# Side-chain changes in an antibody Fv against an Agrobacterium KTSC domain-containing protein

Target, a KTSC domain-containing protein from Agrobacterium: MKQATWHIGNFAITSYGNGLSYAVVNETDGREFFLQGDDASTWRGQYDAADESSDETALPAFLHQSMSDYATA

Starting Fv, heavy and light variable domains: VH: QVQLVQSGAEVKKPGASVKVSCKASGYTFNSTFIHWVRQAPGQGLEWMGYIEPNFGEAKYNEKFKGKATMTSDTSASTAYMELSSLRSDDTAVYYCARAIGPGSPALYYWGQGTTVTVSS VL: DIVMTQSPSTLSASVGDRVTITCKASQSIDDYLAWYQQKPGKAPKLLISQADTLESGVPSRFSGSGSGTEFTLTISSLQPDDFATYFCQQDYGSGYTFGQGTKLEIK

Structure prediction before any mutation:
Amino acid sequence: MKQATWHIGNFAITSYGNGLSYAVVNETDGREFFLQGDDASTWRGQYDAADESSDETALPAFLHQSMSDYATA
Amino acid sequence: QVQLVQSGAEVKKPGASVKVSCKASGYTFNSTFIHWVRQAPGQGLEWMGYIEPNFGEAKYNEKFKGKATMTSDTSASTAYMELSSLRSDDTAVYYCARAIGPGSPALYYWGQGTTVTVSS
Amino acid sequence: DIVMTQSPSTLSASVGDRVTITCKASQSIDDYLAWYQQKPGKAPKLLISQADTLESGVPSRFSGSGSGTEFTLTISSLQPDDFATYFCQQDYGSGYTFGQGTKLEIK
């Protein structure tokens, strides 16, 4: 798909070009970031690792950390 | 590890309904779409649609609107597909599947399939 | 709807042969195409995504190519484990469409 959007908690995550780039928005506070290239590939691997964790809080925690790491204010 | 385990085989009469379940484990269930694919005996694969478990929103192949209803139960990590007003040509194996990663639609993980037989 | 047409419908080949299966789309789908292998009584197995990206654990004798409307799956040297049915699938449009399948049989 050229574009797909899904939600984890208050995060809206959009994939472009089947994961070539990502836009992530926290819908409660409007913070956002965009990843492409090697950053998107690395982030996707980290997302998958958190998703496949037996700890159901791992993926939400990863998204909060990603917002802290990548959002520019 | 990611697993999709489907409910057992069903034999139904024309006009009945059937509800197939797909129980997920080894990942955050609401993190990705669950797709449904059917395969009639001796035939090819046919995409039926998907559901996003977090909001319970489904997208259907137009052919199956009104025939199939896709739902989910996040507390049970289970997706469901109900087929209504069954006919003999609804006889098929029904698979649930999910993609390998976020936003990728290629279906890497598959359930074992559920055979539904509709006969009078 | 985007129609996917595979050729041939059945292919007979010997171990060691180079085999090519073709998939044609009714409109341009850029590189939004996947290939699956299916053996009797089993769920399909993803081989290739995005036209040419080999999935982890898939033998390197499998390769995909093409873009736009014409795509190929190639097995460079056929092995006994490769006798199966192969499906292409587009993920460009609003819904997915599979090709009708190509059955690869031992000669």

The site on the target combined a helical face (Arg44, Tyr47 and the acidic Asp48, Asp51 and Glu52), a strand carrying Trp6 and His7, and loop residues Met1, Lys2 and Asn18. The heavy chain covered the helix and strand, while the light chain met the loops.

Numbering runs sequentially along each chain and follows no antibody scheme. All structures and outcomes here were computed, not measured.

## Heavy-chain isoleucine 100 to arginine

With isoleucine 100 changed to arginine, the predicted interaction was greatly reinforced. In CDR-H3, isoleucine had only grazed target Asp48, whereas arginine formed a salt bridge with target Glu52. A polar side chain probably suited this acidic patch better than a hydrophobic one. The change was carried forward.

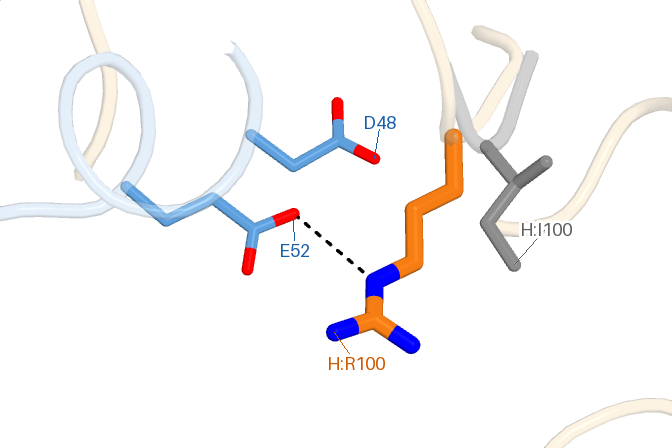
Heavy-chain isoleucine 100 (old side chain, gray) to arginine (new, orange), with target Asp48 and Glu52 (blue). These views use one predicted model apiece and draw its polar contacts as dashes; the text goes by what most predictions agree on, which may be fewer bonds.

## Heavy-chain proline 102 to tryptophan

The tryptophan 102 candidate showed far poorer predicted binding than the best design so far. This CDR-H3 proline had nestled among target Trp6, Tyr22, Arg44 and Tyr47, its backbone hydrogen-bonding to Tyr22. The candidate could not be placed reliably, suggesting that an indole was too large for the space.

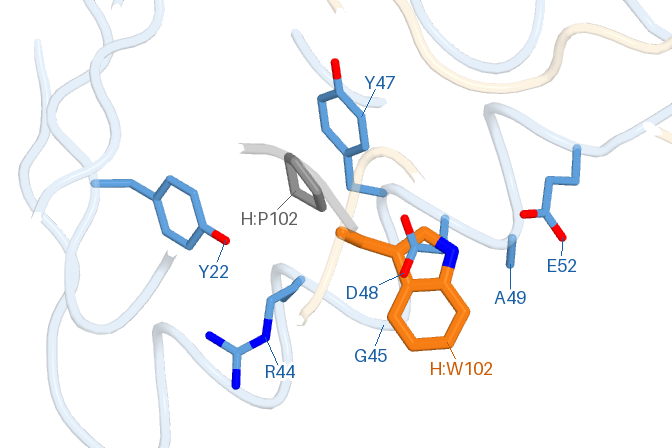
Heavy-chain proline 102 to tryptophan, overlaid on the earlier pose, with target Tyr22, Arg44, Tyr47 and Asp48.

## Heavy-chain glycine 26 to histidine and phenylalanine 33 to tyrosine

For histidine 26 with tyrosine 33, both in CDR-H1, the computed verdict was unfavorable. Position 26 remained peripheral. Tyrosine added a hydrogen bond to the backbone of target Thr5 but gave up phenylalanine's contact with target Trp6. The main-chain hydrogen bond between heavy-chain Thr28 and target Asp51 also disappeared. Neither change could be blamed alone.

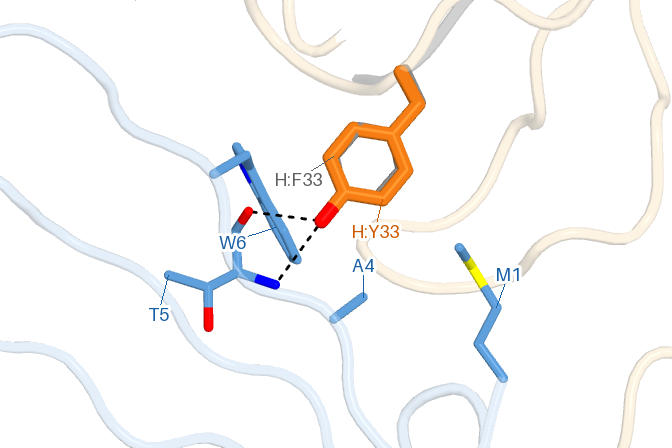
Heavy-chain phenylalanine 33 to tyrosine, with target Met1, Ala4, Thr5 and Trp6.

## Heavy-chain glutamate 52 to serine and glycine 101 to proline

In this binder, serine 52 with proline 101 sharply reduced predicted binding. The CDR-H2 glutamate had rested against target Trp6 and hydrogen-bonded to the backbone of His7, while the CDR-H3 glycine's backbone had bonded to target Asp48. No dependable pose emerged. Serine's shorter reach and proline's missing amide hydrogen were both plausible causes.

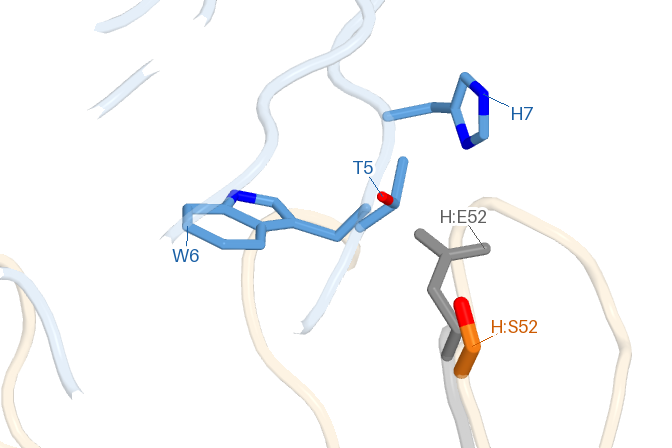
Heavy-chain glutamate 52 to serine, overlaid on the earlier pose, with target Thr5, Trp6 and His7.

## Heavy-chain phenylalanine 55 to threonine

Threonine 55 left modelled target engagement comparable to the best design so far. Both side chains lay against target His7, so this CDR-H2 contact apparently needed no ring. Heavy-chain Glu52 gained a hydrogen bond to that histidine, while heavy-chain Ser31 and Phe33 lost some packing. Phenylalanine was retained.

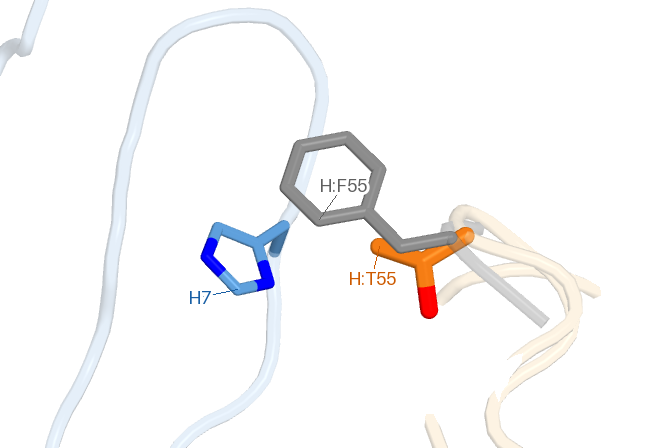
Heavy-chain phenylalanine 55 to threonine, with target His7.

## Heavy-chain tyrosine 50 to valine

Due to the change of tyrosine 50 to valine, the predicted interaction was severely undermined. The CDR-H2 ring had leaned on target Met1, and without it the pose became uncertain. Valine was probably too short to fill the same space.

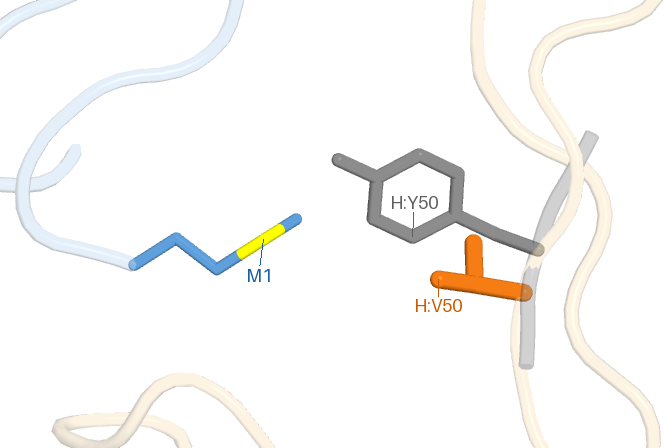
Heavy-chain tyrosine 50 to valine, with target Met1.

## Heavy-chain serine 31 to phenylalanine

The phenylalanine 31 candidate showed much poorer computed binding. This CDR-H1 serine had hydrogen-bonded to target Asp51 through its hydroxyl and to target Trp6 and Tyr47 through its backbone. No trustworthy pose remained. Phenylalanine lacks the hydroxyl and probably crowded this junction of strand and helix.

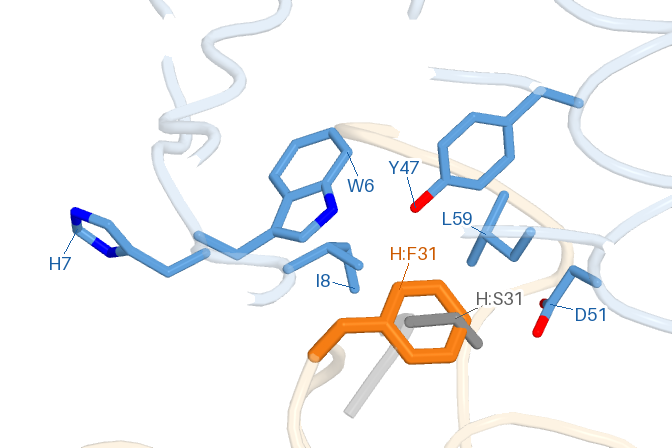
Heavy-chain serine 31 to phenylalanine, with target Trp6, Tyr47 and Asp51.

## Heavy-chain glutamate 52 to glutamine

For glutamine 52, the predicted binding verdict was strongly unfavorable. Glutamate had engaged target Trp6 and the backbone of His7, but the candidate had no reliable placement. Because glutamine is nearly the same size, the carboxylate's charge or its paired hydrogen-bond acceptors seemed to matter.

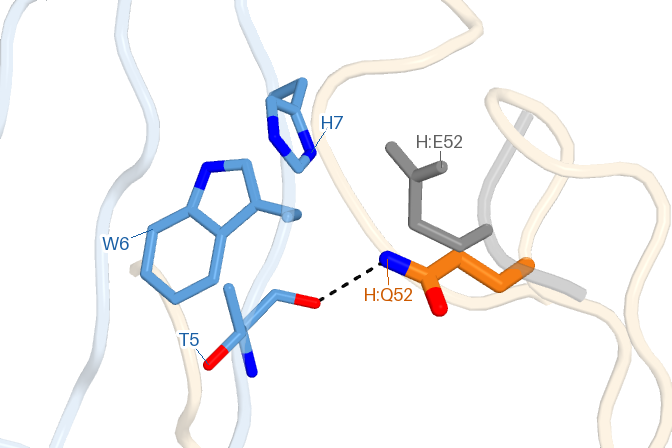
Heavy-chain glutamate 52 to glutamine, with target Thr5, Trp6 and His7.

## Heavy-chain glutamate 52 to arginine and phenylalanine 55 to methionine

Arginine 52 with methionine 55 greatly reduced this binder's expected binding. Both original residues had contacted target His7, and the new complex could not be modelled with confidence. Losing the carboxylate was the likelier cause, given the glutamine result, although methionine was not tested alone.

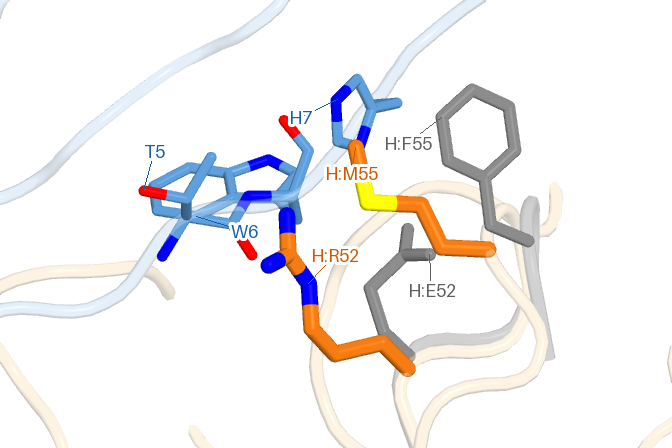
Heavy-chain glutamate 52 to arginine and phenylalanine 55 to methionine, overlaid on the earlier pose, with target Thr5, Trp6 and His7.

## Heavy-chain glycine 26 to aspartate and light-chain tyrosine 92 to aspartate

With aspartate at both positions, predicted engagement fell far below that of the best design so far. Light-chain Asp92, in CDR-L3, kept tyrosine's contact with target Lys2 and added a salt bridge. Heavy-chain Asp26 only brushed the target, but nearby heavy-chain Thr28 lost its backbone hydrogen bonds to target Asp51. Added negative charge or lost glycine flexibility may have shifted CDR-H1, though the changes were not separated.

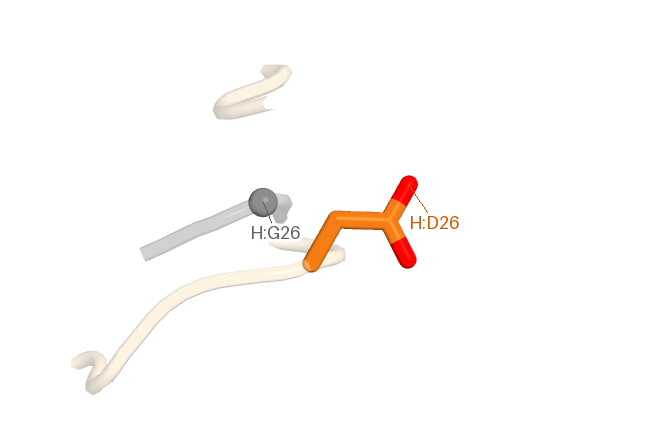
Heavy-chain glycine 26 to aspartate, with no target residue near enough to be drawn.

## Heavy-chain phenylalanine 55 to glutamine

Glutamine 55 left the predicted interaction essentially undisturbed. Like phenylalanine and threonine, it sat against target His7, again suggesting a tolerant position. The change was not kept.

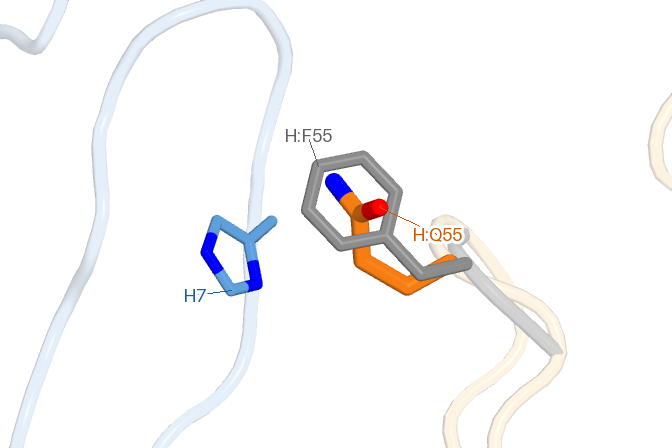
Heavy-chain phenylalanine 55 to glutamine, with target His7.

## Heavy-chain tyrosine 27 to leucine and threonine 28 to arginine

The candidate with leucine 27 and arginine 28 showed far poorer modelled binding. Leucine lost tyrosine's packing against target Asp51. Arginine reached target Pro60 and the backbone of Glu56, but threonine's backbone hydrogen bonds to Asp51 were gone. Together the changes probably loosened CDR-H1's hold on the helix.

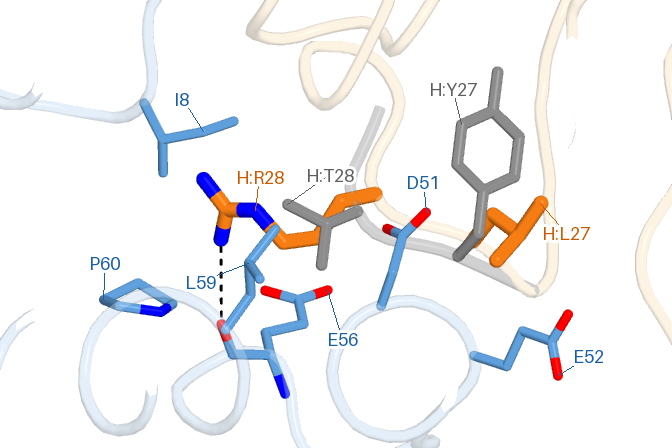
Heavy-chain tyrosine 27 to leucine and threonine 28 to arginine, with target Asp51, Glu56, Leu59 and Pro60.

## Heavy-chain tyrosine 109 to valine

For valine 109, the computed verdict was strongly unfavorable. The CDR-H3 tyrosine had hydrogen-bonded to target Glu52, whereas valine made no lasting contact. Heavy-chain Arg100 also lost its salt bridge to that glutamate, suggesting that tyrosine helped position the pair.

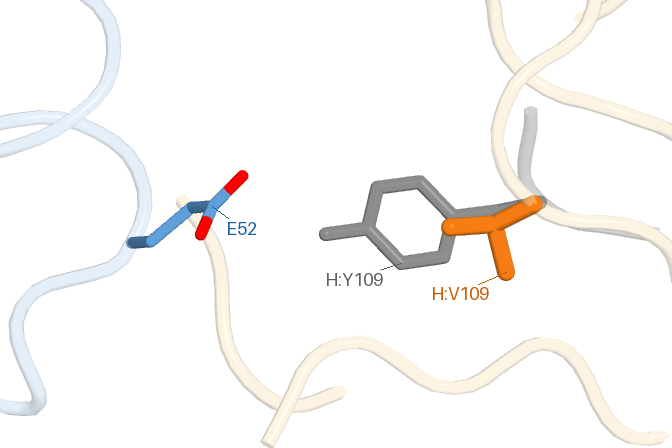
Heavy-chain tyrosine 109 to valine, with target Glu52.

## Heavy-chain asparagine 30 to threonine and asparagine 54 to tyrosine

In this binder, threonine 30 with tyrosine 54 boosted predicted binding. Position 30 only skimmed the target strand before and after. In CDR-H2, tyrosine kept asparagine's contact with target His7 and also lay against target Gly9, hydrogen-bonding to its backbone. The longer reach may have helped, but neither change was tested alone. Both were carried forward.

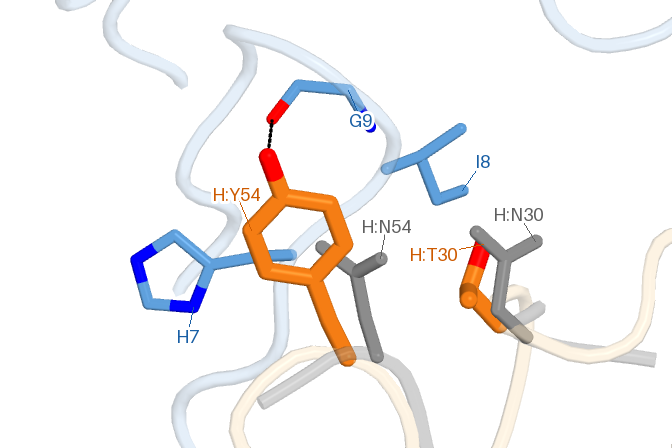
Heavy-chain asparagine 30 to threonine and asparagine 54 to tyrosine, with target His7, Ile8 and Gly9.

## Light-chain tyrosine 96 to phenylalanine

Phenylalanine 96 improved modelled engagement over the best design so far. Either ring in this CDR-L3 position rested against target Met1, but light-chain Asp91 now gained a hydrogen bond to the methionine's backbone. Removing the hydroxyl may have let the target's N-terminus settle more comfortably. The change was carried forward.

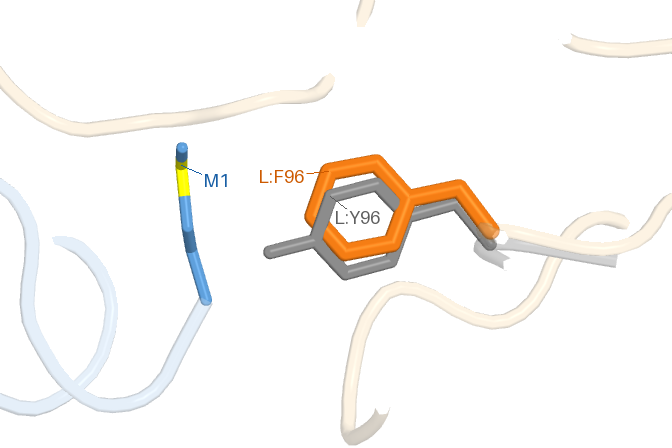
Light-chain tyrosine 96 to phenylalanine, with target Met1.

## Heavy-chain arginine 100 to histidine

With histidine 100, the predicted interaction was largely undisturbed. Histidine only grazed target Asp48 and Glu52, losing arginine's salt bridge, and heavy-chain Gly101 lost its bond to Asp48. The contacts did not explain this tolerance, but the salt bridge appeared dispensable. Arginine was retained.

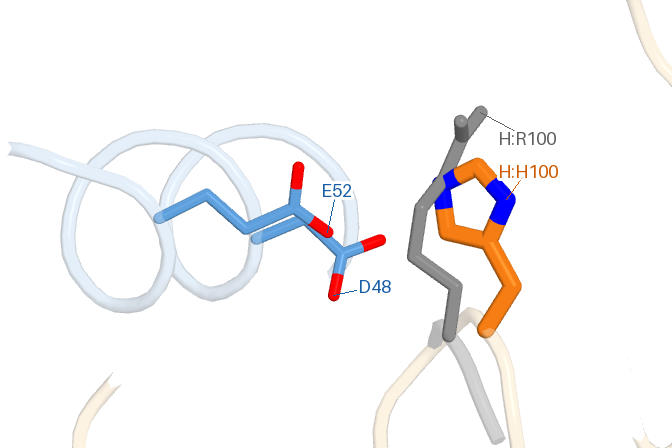
Heavy-chain arginine 100 to histidine, with target Asp48 and Glu52.

## The resulting design and what the predictions favored

Best design overall: VH: QVQLVQSGAEVKKPGASVKVSCKASGYTFTSTFIHWVRQAPGQGLEWMGYIEPYFGEAKYNEKFKGKATMTSDTSASTAYMELSSLRSDDTAVYYCARARGPGSPALYYWGQGTTVTVSS VL: DIVMTQSPSTLSASVGDRVTITCKASQSIDDYLAWYQQKPGKAPKLLISQADTLESGVPSRFSGSGSGTEFTLTISSLQPDDFATYFCQQDYGSGFTFGQGTKLEIK

It carried heavy-chain Thr30, Tyr54 and Arg100 and light-chain Phe96. Its interface was predicted with confidence, and it ranked far above the start.

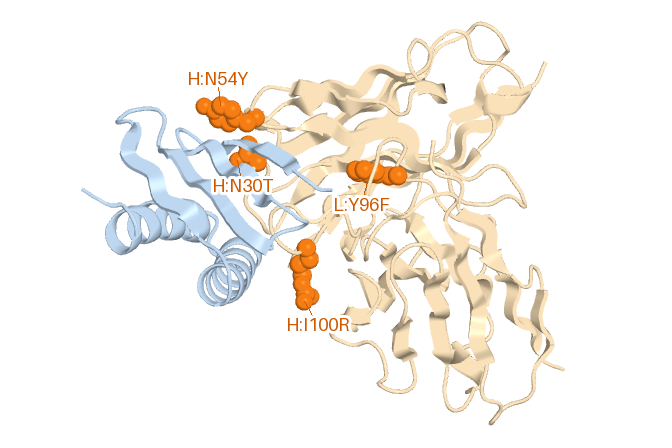
The whole final complex, target in pale blue and binder in pale orange, with side chains that differ from the start as orange spheres.

Along the target's acidic helix, the predictions favored heavy-chain Tyr27, Thr28 and a small, hydrogen-bonding Ser31 around target Asp51, which also paired with heavy-chain Arg98. Near target Glu52, they favored heavy-chain Tyr109, with arginine or histidine over isoleucine at position 100. Compact heavy-chain Pro102 suited the pocket beside target Trp6.

Along the strand, they favored a carboxylate at heavy-chain 52 and the heavy-chain pair Thr30 and Tyr54, while position 55 accepted varied side chains. Target Met1 was best served by aromatic rings: heavy-chain Phe33 and Tyr50 and light-chain Phe96.

The predictions argued against bulk at heavy-chain 31 or 102, shortening heavy-chain Tyr50 or Tyr109, replacing heavy-chain Glu52, and trading the CDR-H1 hydrogen bonds to target Asp51 for new contacts elsewhere.